# Reshaping a minibinder for ribosomal protein bS16

The target is the bacterial small ribosomal subunit protein bS16.

Target sequence: MPVRIRLQRAGRRNRPFYRVVVADSRSPRDGKYIEKIGYYDPIPDPAVIVIDEEKALKWLLIGAEPTDTVRSLLRKVGVWAKFAAIRDAREAERKRRKRQKKLAKAQAQQGGTVEAEQTAQPASDQTVQNTVQENQ

Starting binder: DEILKKYKKELKEAKDEDELEYFYLYAIVMLMQNYKKGNLTKEELIRYTKEIKEEYKRVRKEIKQ

The predicted pose of the binder on its target:
């Protein structure tokens, strides 16, 4: 995975904090980064967590992989739940389209020879439907 | 009072805009937490937040020089 969302140490020895950054996975932890998306300070109780939701979602949807600690921060501020909902909706749509495409391809390949197979199930279902309309 | 003095001091000591931004956000979060714990009145929260914002602006101008 070439891009990560991770913590970068910042501040001074007597006043440390973390930047939450998007960086190339090969870059040193405290080196160059692509974009800062927030801050984290674990020392106060409760901890200080500031995340730019729009930037975080953008990078997550592109495929950036957060560290376990960053994922926990994203959950606490509600960003992970939003990302997961978007990701899951996109995956469900992709699976639906693949299934429809596969079905259409199978129907095209079977088009001239499937009368007997279609009769076994549709006839019983159609009889129930037609009975409802005819009773009217 | 001492809380406000502490946060203003941290803002004045910021070495660049990144550190200044963090100290500002930290102060705002801590003020809200103190208000929720009952350590600040609503009026004090509003006043302290305004003073922190004014100090942030002052220090930001100094850093940009």
């Amino acid at each position: 995975m070439p891009v990560r969302i991770r913590l970068q140490r910042a501040g001074r020895r007597n006043r440390p904090f973390y930047r939450v950054v998007v960086a190339d996975s090969r870059s040193p932890r405290d080196g160059k980064y692509i974009e800062k998306i927030g801050y984290y300070d674990p020392i106060p109780d409760p901890a200080v967590i500031v995340i730019d939701e729009e930037k975080a979602l953008k990078w997550l949807l592109i495929g950036a992989e957060p560290t376990d600690t960053v994922r926990s921060l994203l959950r606490k501020v509600g960003v992970w739940a939003k990302f997961a909902a978007i990701r899951d909706a996109r995956e469900a749509e992709r699976k639906r389209r693949k299934r429809q495409k596969k079905l259409a391809k199978a129907q095209a390949q079977q088009g001239g020879t499937v009368e007997a197979e279609q009769t076994a199930q549709p006839a019983s279902d159609q009889t129930v439907q037609n009975t409802v309309q005819e009773n009217q | 009072d001492e809380i406000l003095k502490k946060y203003k001091k941290e803002l004045k000591e910021a070495k660049d805009e990144d550190e200044l931004e963090y100290f500002y956000l930290y102060a705002i979060v801590m003020l809200m937490q103190n208000y929720k714990k009952g350590n600040l009145t609503k009026e004090e929260l509003i006043r302290y937040t305004k003073e922190i914002k004014e100090e942030y602006k002052r220090v930001r101008k100094e850093i940009k020089q």

Every structure and binding effect below, however plausible, is a computed prediction and has not been measured.

## 1. D18E+Y26V

Is D18E+Y26V a good idea or a bad one for binding? A bad one: predicted binding drops. In the starting binder, D18 forms salt bridges with target R19 and K36 and a hydrogen bond with target Y39, while Y26 rests against target P44 and V48. With the acid lengthened and the ring replaced by a small branched side chain, the variant has no reliable modelled placement. Either substitution could be responsible.

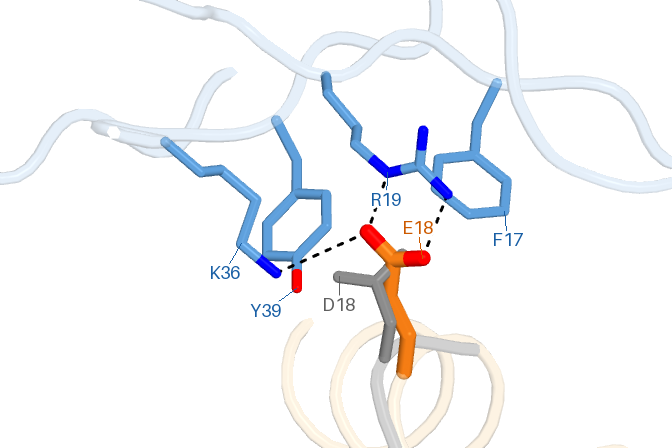
D18E beside target F17, R19, K36 and Y39, with the old side chain in gray, the new one in orange and target residues in blue. In every panel, a dashed line is a polar contact in that particular model; the text goes by what most predictions agree on, which may be fewer bonds.

## 2. E13Y+E21R

In the model, does E13Y+E21R tighten or loosen the complex? It loosens it, leaving the binding geometry uncertain. Binder E13 starts with a backbone hydrogen bond to target R12, while binder E21 pairs with target K36 and hydrogen-bonds to target Y39. Arginine at 21 would put a positive charge beside that lysine, a plausible problem, though the new tyrosine may also matter.

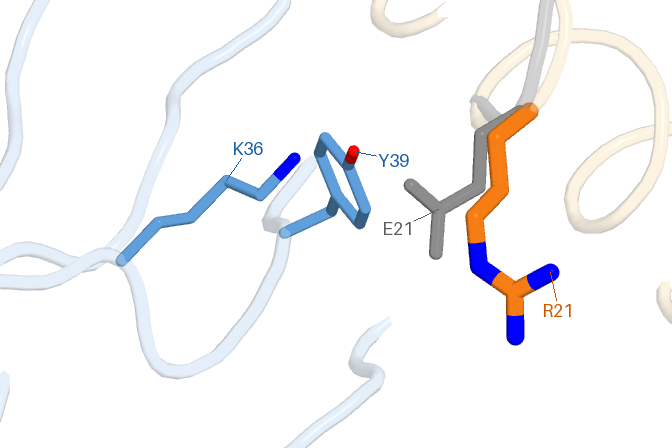
E21R, overlaid on the earlier design's pose, near target K36 and Y39.

## 3. Q33R

Could Q33R give the binder a tighter hold? Yes, the predicted hold is tighter. Glutamine, on the binder's second helix, simply leans on target P46. Arginine keeps that contact and adds hydrogen bonds to the backbone of target P46 and A47, probably because its long reach and several donors suit the loop's carbonyl oxygens. Binder L25 also gains contact with target V50. This variant becomes the running best.

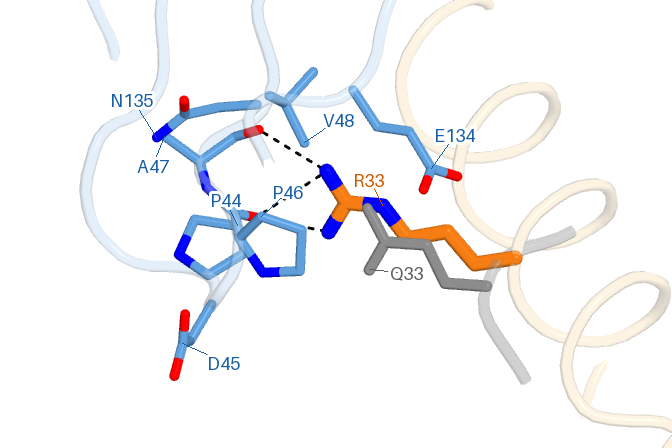
Q33R with target P44 through V48, E134 and N135.

## 4. D18R+R33M

Would D18R+R33M be worth keeping? No, predicted binding declines sharply, and no dependable complex emerges. Arginine at binder position 18 would face the positive target residues R19 and K36, where aspartate makes salt bridges. Methionine at 33 cannot donate hydrogen bonds to the target backbone. Both changes plausibly hurt.

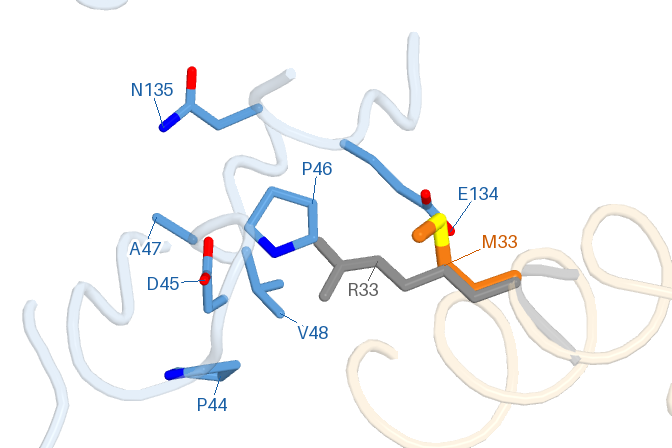
R33M, overlaid on the earlier design's pose, with target P44 through V48, E134 and N135.

## 5. A14V+F23N

Is A14V+F23N likely to reinforce the interaction? No, it is predicted to undermine it. Binder loop position 14 only grazes target R12, before and after. On the second helix, F23 lies against target R15, which the smaller asparagine hardly reaches, so losing the ring may be the larger cost. Binder E21 also loses its bonds to target K36 and Y39.

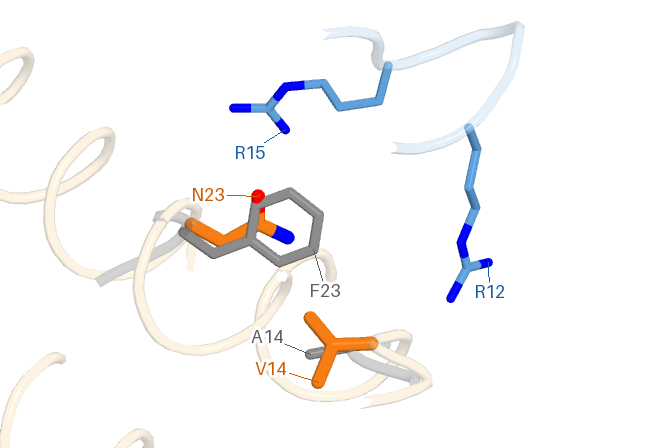
A14V+F23N beside target R12 and R15.

## 6. Y22F

Would ordering Y22F get us a better binder? Yes, according to the prediction. Binder Y22 sits against target F17, Y39 and D41, hydrogen-bonding to D41. Phenylalanine gives up that bond but keeps all three neighbors and adds target R15. The hydroxyl's bond may not repay the cost of shedding water. Y22F joins Q33R in the running best.

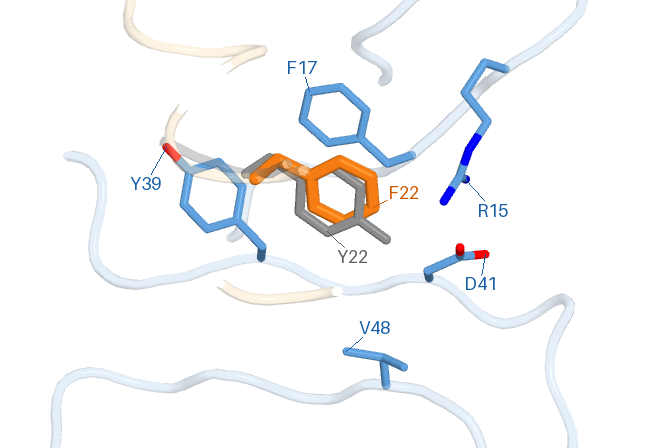
Y22F among target R15, F17, Y39, D41 and V48.

## 7. E21R+F22L

How about E21R+F22L: good idea or bad? Bad, with a steep fall in predicted binding. The model cannot place this variant with confidence. Reversing the charge of binder E21 would break its salt bridge to target K36, and leucine lacks the flat face that binder F22 offers target R15, F17, Y39 and D41.

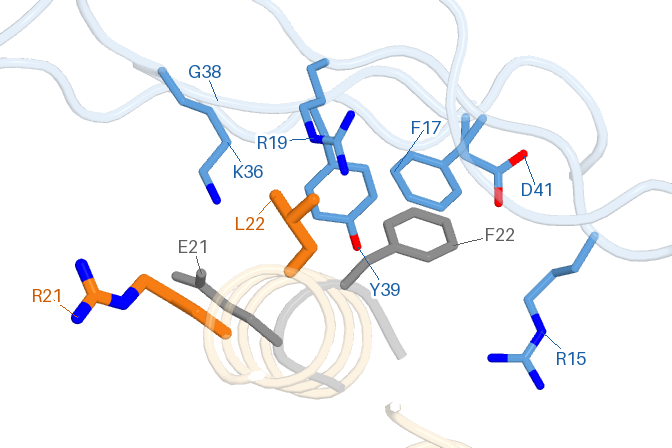
E21R+F22L with target R15, F17, R19, K36, G38, Y39 and D41.

## 8. F22H

Does F22H tighten or loosen the modelled complex? It loosens it. Histidine still touches target F17, Y39 and D41, and even restores the hydrogen bond to D41. However, it loses contact with target R15, as does the salt bridge from binder E10. Tyrosine and histidine both bond to D41 and both trail phenylalanine, suggesting that nonpolar packing matters more here.

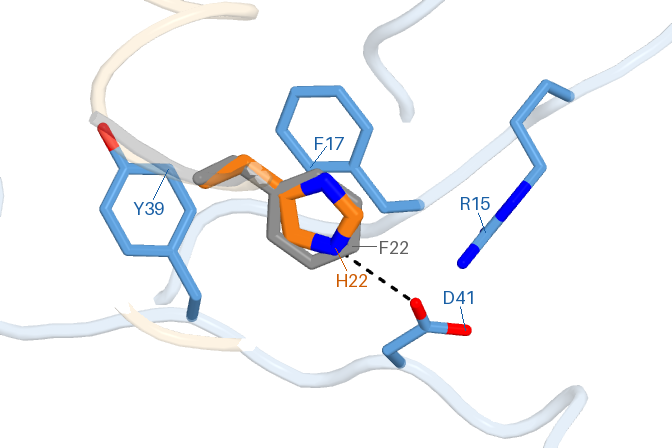
F22H beside target R15, F17, Y39 and D41.

## 9. E10P+R33K

Could E10P+R33K strengthen the binder's grip? No, the predicted grip is far looser, with no trustworthy bound arrangement. Proline removes the acid that pairs with target R15 and may distort the binder's first helix. Lysine keeps the charge at 33 but may not span the backbone of target P46 and A47 as arginine does.

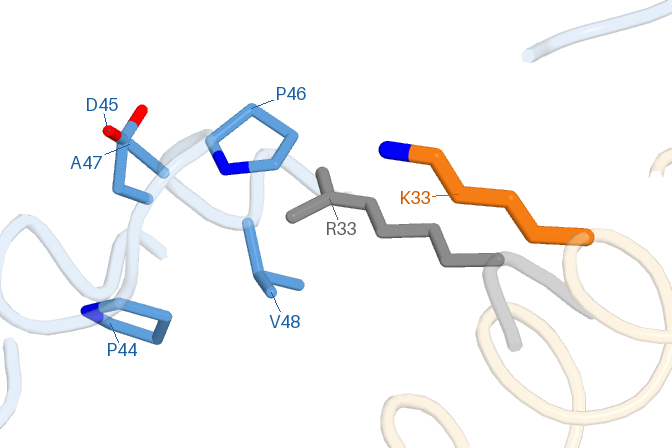
R33K beside target P44 through V48.

## 10. M32K+K36R

If the binder adopted M32K+K36R, would the pair be worth keeping? Yes, predicted binding improves. Both positions lie on the binder's second helix, and neither touches the target consistently before or after, so the contacts do not explain the gain. Both substitutions enter the running best.

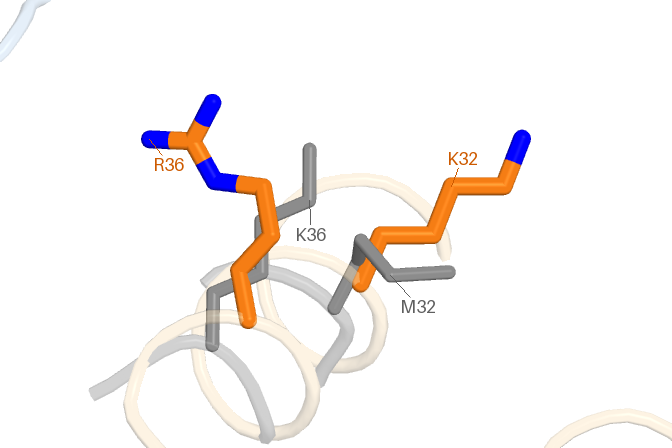
M32K+K36R on the binder, with no target residue close enough to draw.

## 11. K15D+E19K

Should we expect K15D+E19K to reinforce the interaction? No, the model has it badly undermined and finds no convincing fit. In the running best, the binder's loop residue K15 and helix residue E19 both touch target R12, with E19 forming a salt bridge. Lysine at 19 would probably repel that arginine, and the new acid at 15 apparently cannot compensate.

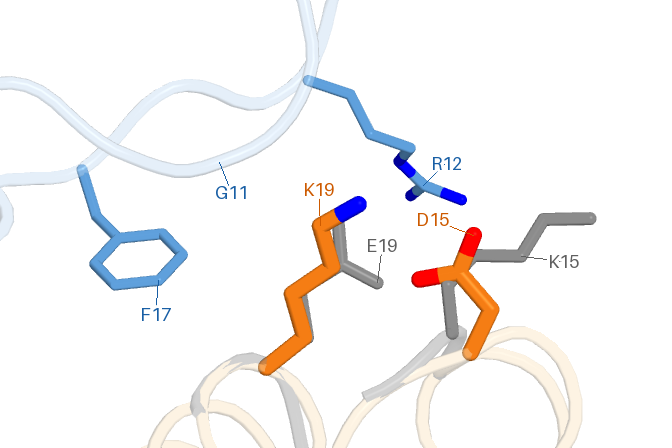
K15D+E19K near target G11, R12 and F17.

## 12. K15E+Y26D

Would K15E+Y26D be a better binder to order? No, it is predicted to be much worse, and its position on the target is unresolved. Glutamate in place of binder K15 looks reasonable beside target R12. Aspartate at 26, however, replaces a ring touching the nonpolar target V48 with a short, charged group. That seems the likelier culprit, though it is not tested alone.

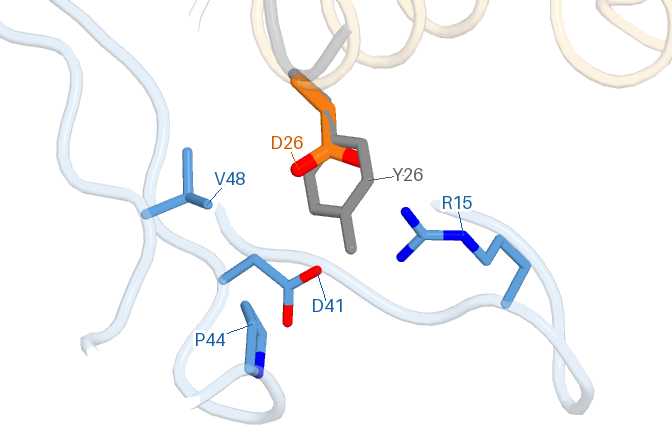
Y26D, overlaid on the earlier design's pose, with target R15, D41, P44 and V48.

## 13. L25Q

Is L25Q a good move or a bad one? A bad one, as computed affinity drops. From the middle of the binder's second helix, leucine covers the target strand residues Y39 and V50. Glutamine keeps only V50, and binder E21 loses its bonds to target K36 and Y39. A polar amide seems poorly matched to this hydrophobic patch.

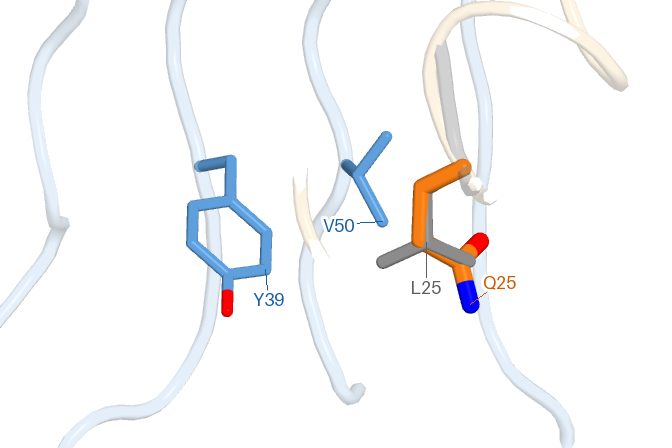
L25Q beside target Y39 and V50.

## 14. E21W+R33L

Does the computed complex tighten or loosen with E21W+R33L? It loosens greatly, and no reliable orientation remains. Tryptophan cannot form binder E21's salt bridge with target K36, and leucine cannot make binder R33's hydrogen bonds to target P46 and A47. Hydrophobic bulk appears to be a poor exchange for at least one of these polar links.

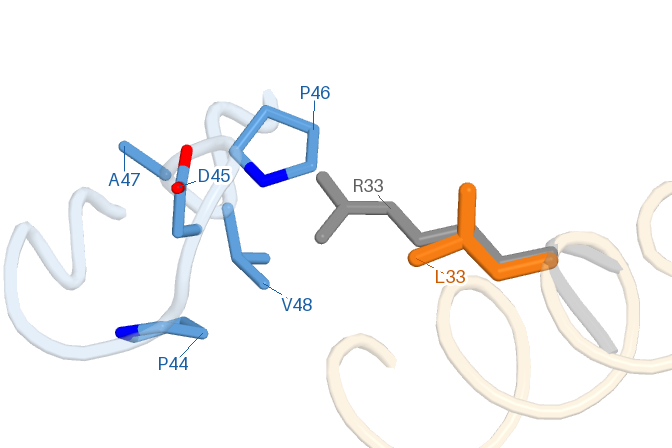
R33L, overlaid on the earlier design's pose, beside target P44 through V48.

## 15. F23K

Might F23K give a firmer hold on the target? No, the modelled hold is looser. Binder F23 rests on target R15, whereas lysine finds no lasting partner, and the salt bridge from binder E10 to R15 disappears too. An aromatic face can lie against arginine, while another positive charge is probably pushed away.

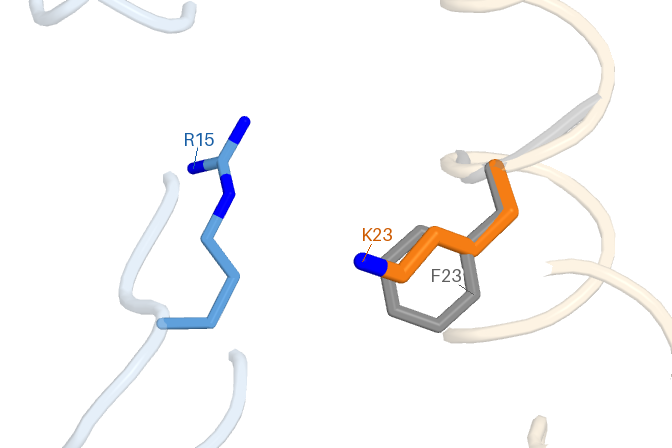
F23K near target R15.

## 16. F22L+F23L

Is F22L+F23L worth adopting? No, predicted binding declines heavily, and the bound structure becomes uncertain. Both binder rings contact target R15, and F22 also meets target F17, Y39 and D41. Leucines keep the pair hydrophobic, so aromatic size or shape probably matters at one or both positions.

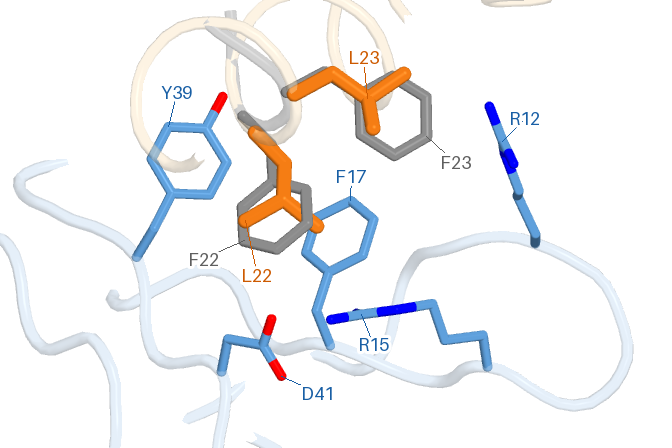
F22L+F23L with target R12, R15, F17, Y39 and D41.

## 17. A14P+F23Y

Is the interaction likely to be reinforced by A14P+F23Y? No, it is expected to weaken. Proline in the binder's loop only brushes target R12, as alanine does, and tyrosine preserves the ring's contact with target R15. Elsewhere, binder M30 gains contact with target P44, but binder E10 loses its salt bridge to R15. That loss may explain the decline, though it cannot be assigned to either substitution.

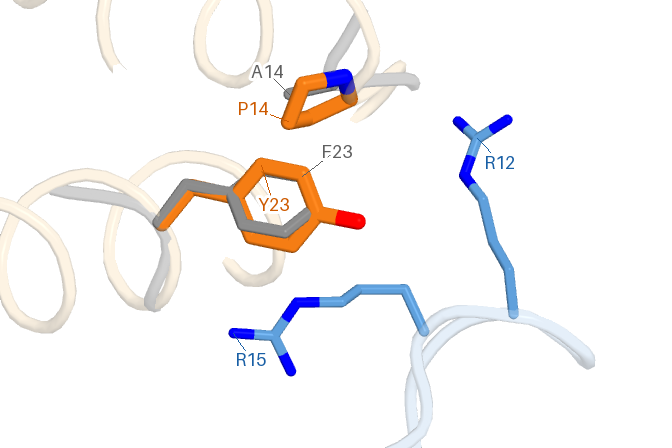
A14P+F23Y beside target R12 and R15.

## 18. K8L+D18E

Would ordering K8L+D18E improve on the running best? Yes, it gives a better predicted binder, and both substitutions are kept. Position 8, on the binder's first helix, makes no persistent target contact with either side chain. Binder E18 keeps the salt bridges to target R19 and K36 and trades a hydrogen bond with target Y39 for packing against it, perhaps through its extra methylene.

Neither substitution can take sole credit. Still, D18E also appears in the first variant, so this result points suspicion there toward Y26V.

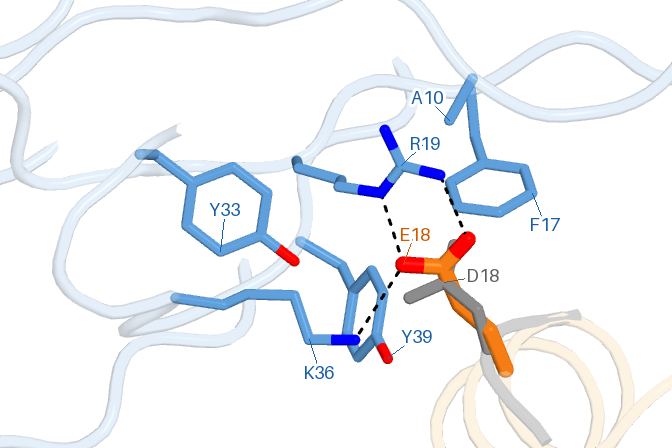
D18E among target A10, F17, R19, Y33, K36 and Y39.

## 19. Y26T

What about Y26T: good idea or bad? Bad, since predicted binding falls. Binder Y26 reaches target P44 and V48, while the short threonine only skims target D41 and V48. Binder M30 picks up contacts with P44 and V48, but binder E21 loses its salt bridge to target K36. Together with the valine and aspartate variants, this suggests that position 26 needs a large side chain.

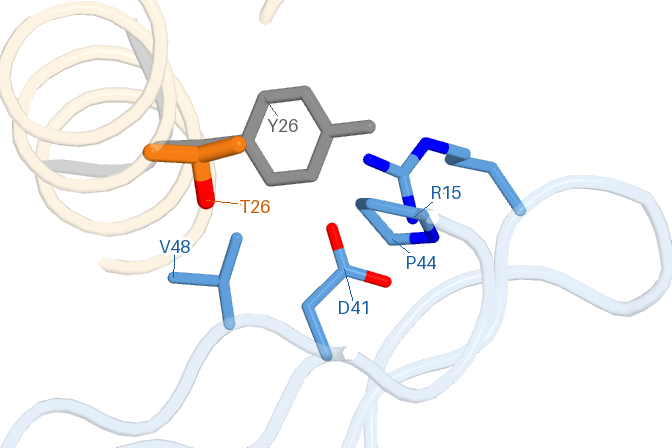
Y26T near target R15, D41, P44 and V48.

## What bS16 wants from a binder

The best design overall carries K8L+D18E+Y22F+M32K+Q33R+K36R. It is predicted to bind far better than the start, and its interface is modelled with confidence.

Final binder: DEILKKYLKELKEAKDEEELEFFYLYAIVMLKRNYRKGNLTKEELIRYTKEIKEEYKRVRKEIKQ

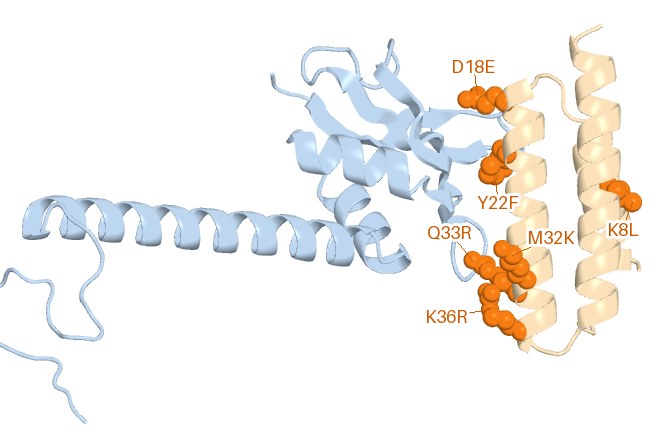
The final complex, with the target in pale blue, the binder in pale orange and side chains that differ from the start as orange spheres.

The predictions favor a hydrophobic center on the binder's second helix. Phenylalanine at 22 meets target R15, F17, Y39 and D41, and another at 23 lies against R15. Leucine at 25 covers target Y39 and V50, tyrosine at 26 reaches target P44 and V48, and valine at 29 adds to the contact with V48.

Around that center, they favor acids facing the target's positive charges: binder E10 with target R15, E18 with R19 and K36, E19 with R12, and E21 with K36. Arginine at binder position 33 supplies hydrogen bonds to the target's loop backbone.

The predictions argue against reversing those acidic charges, shrinking the aromatic rings, putting polar side chains at 22, 23 or 25, or replacing R33. The warnings about charge reversal and R33 rest largely on paired substitutions, so they are less certain for any single position.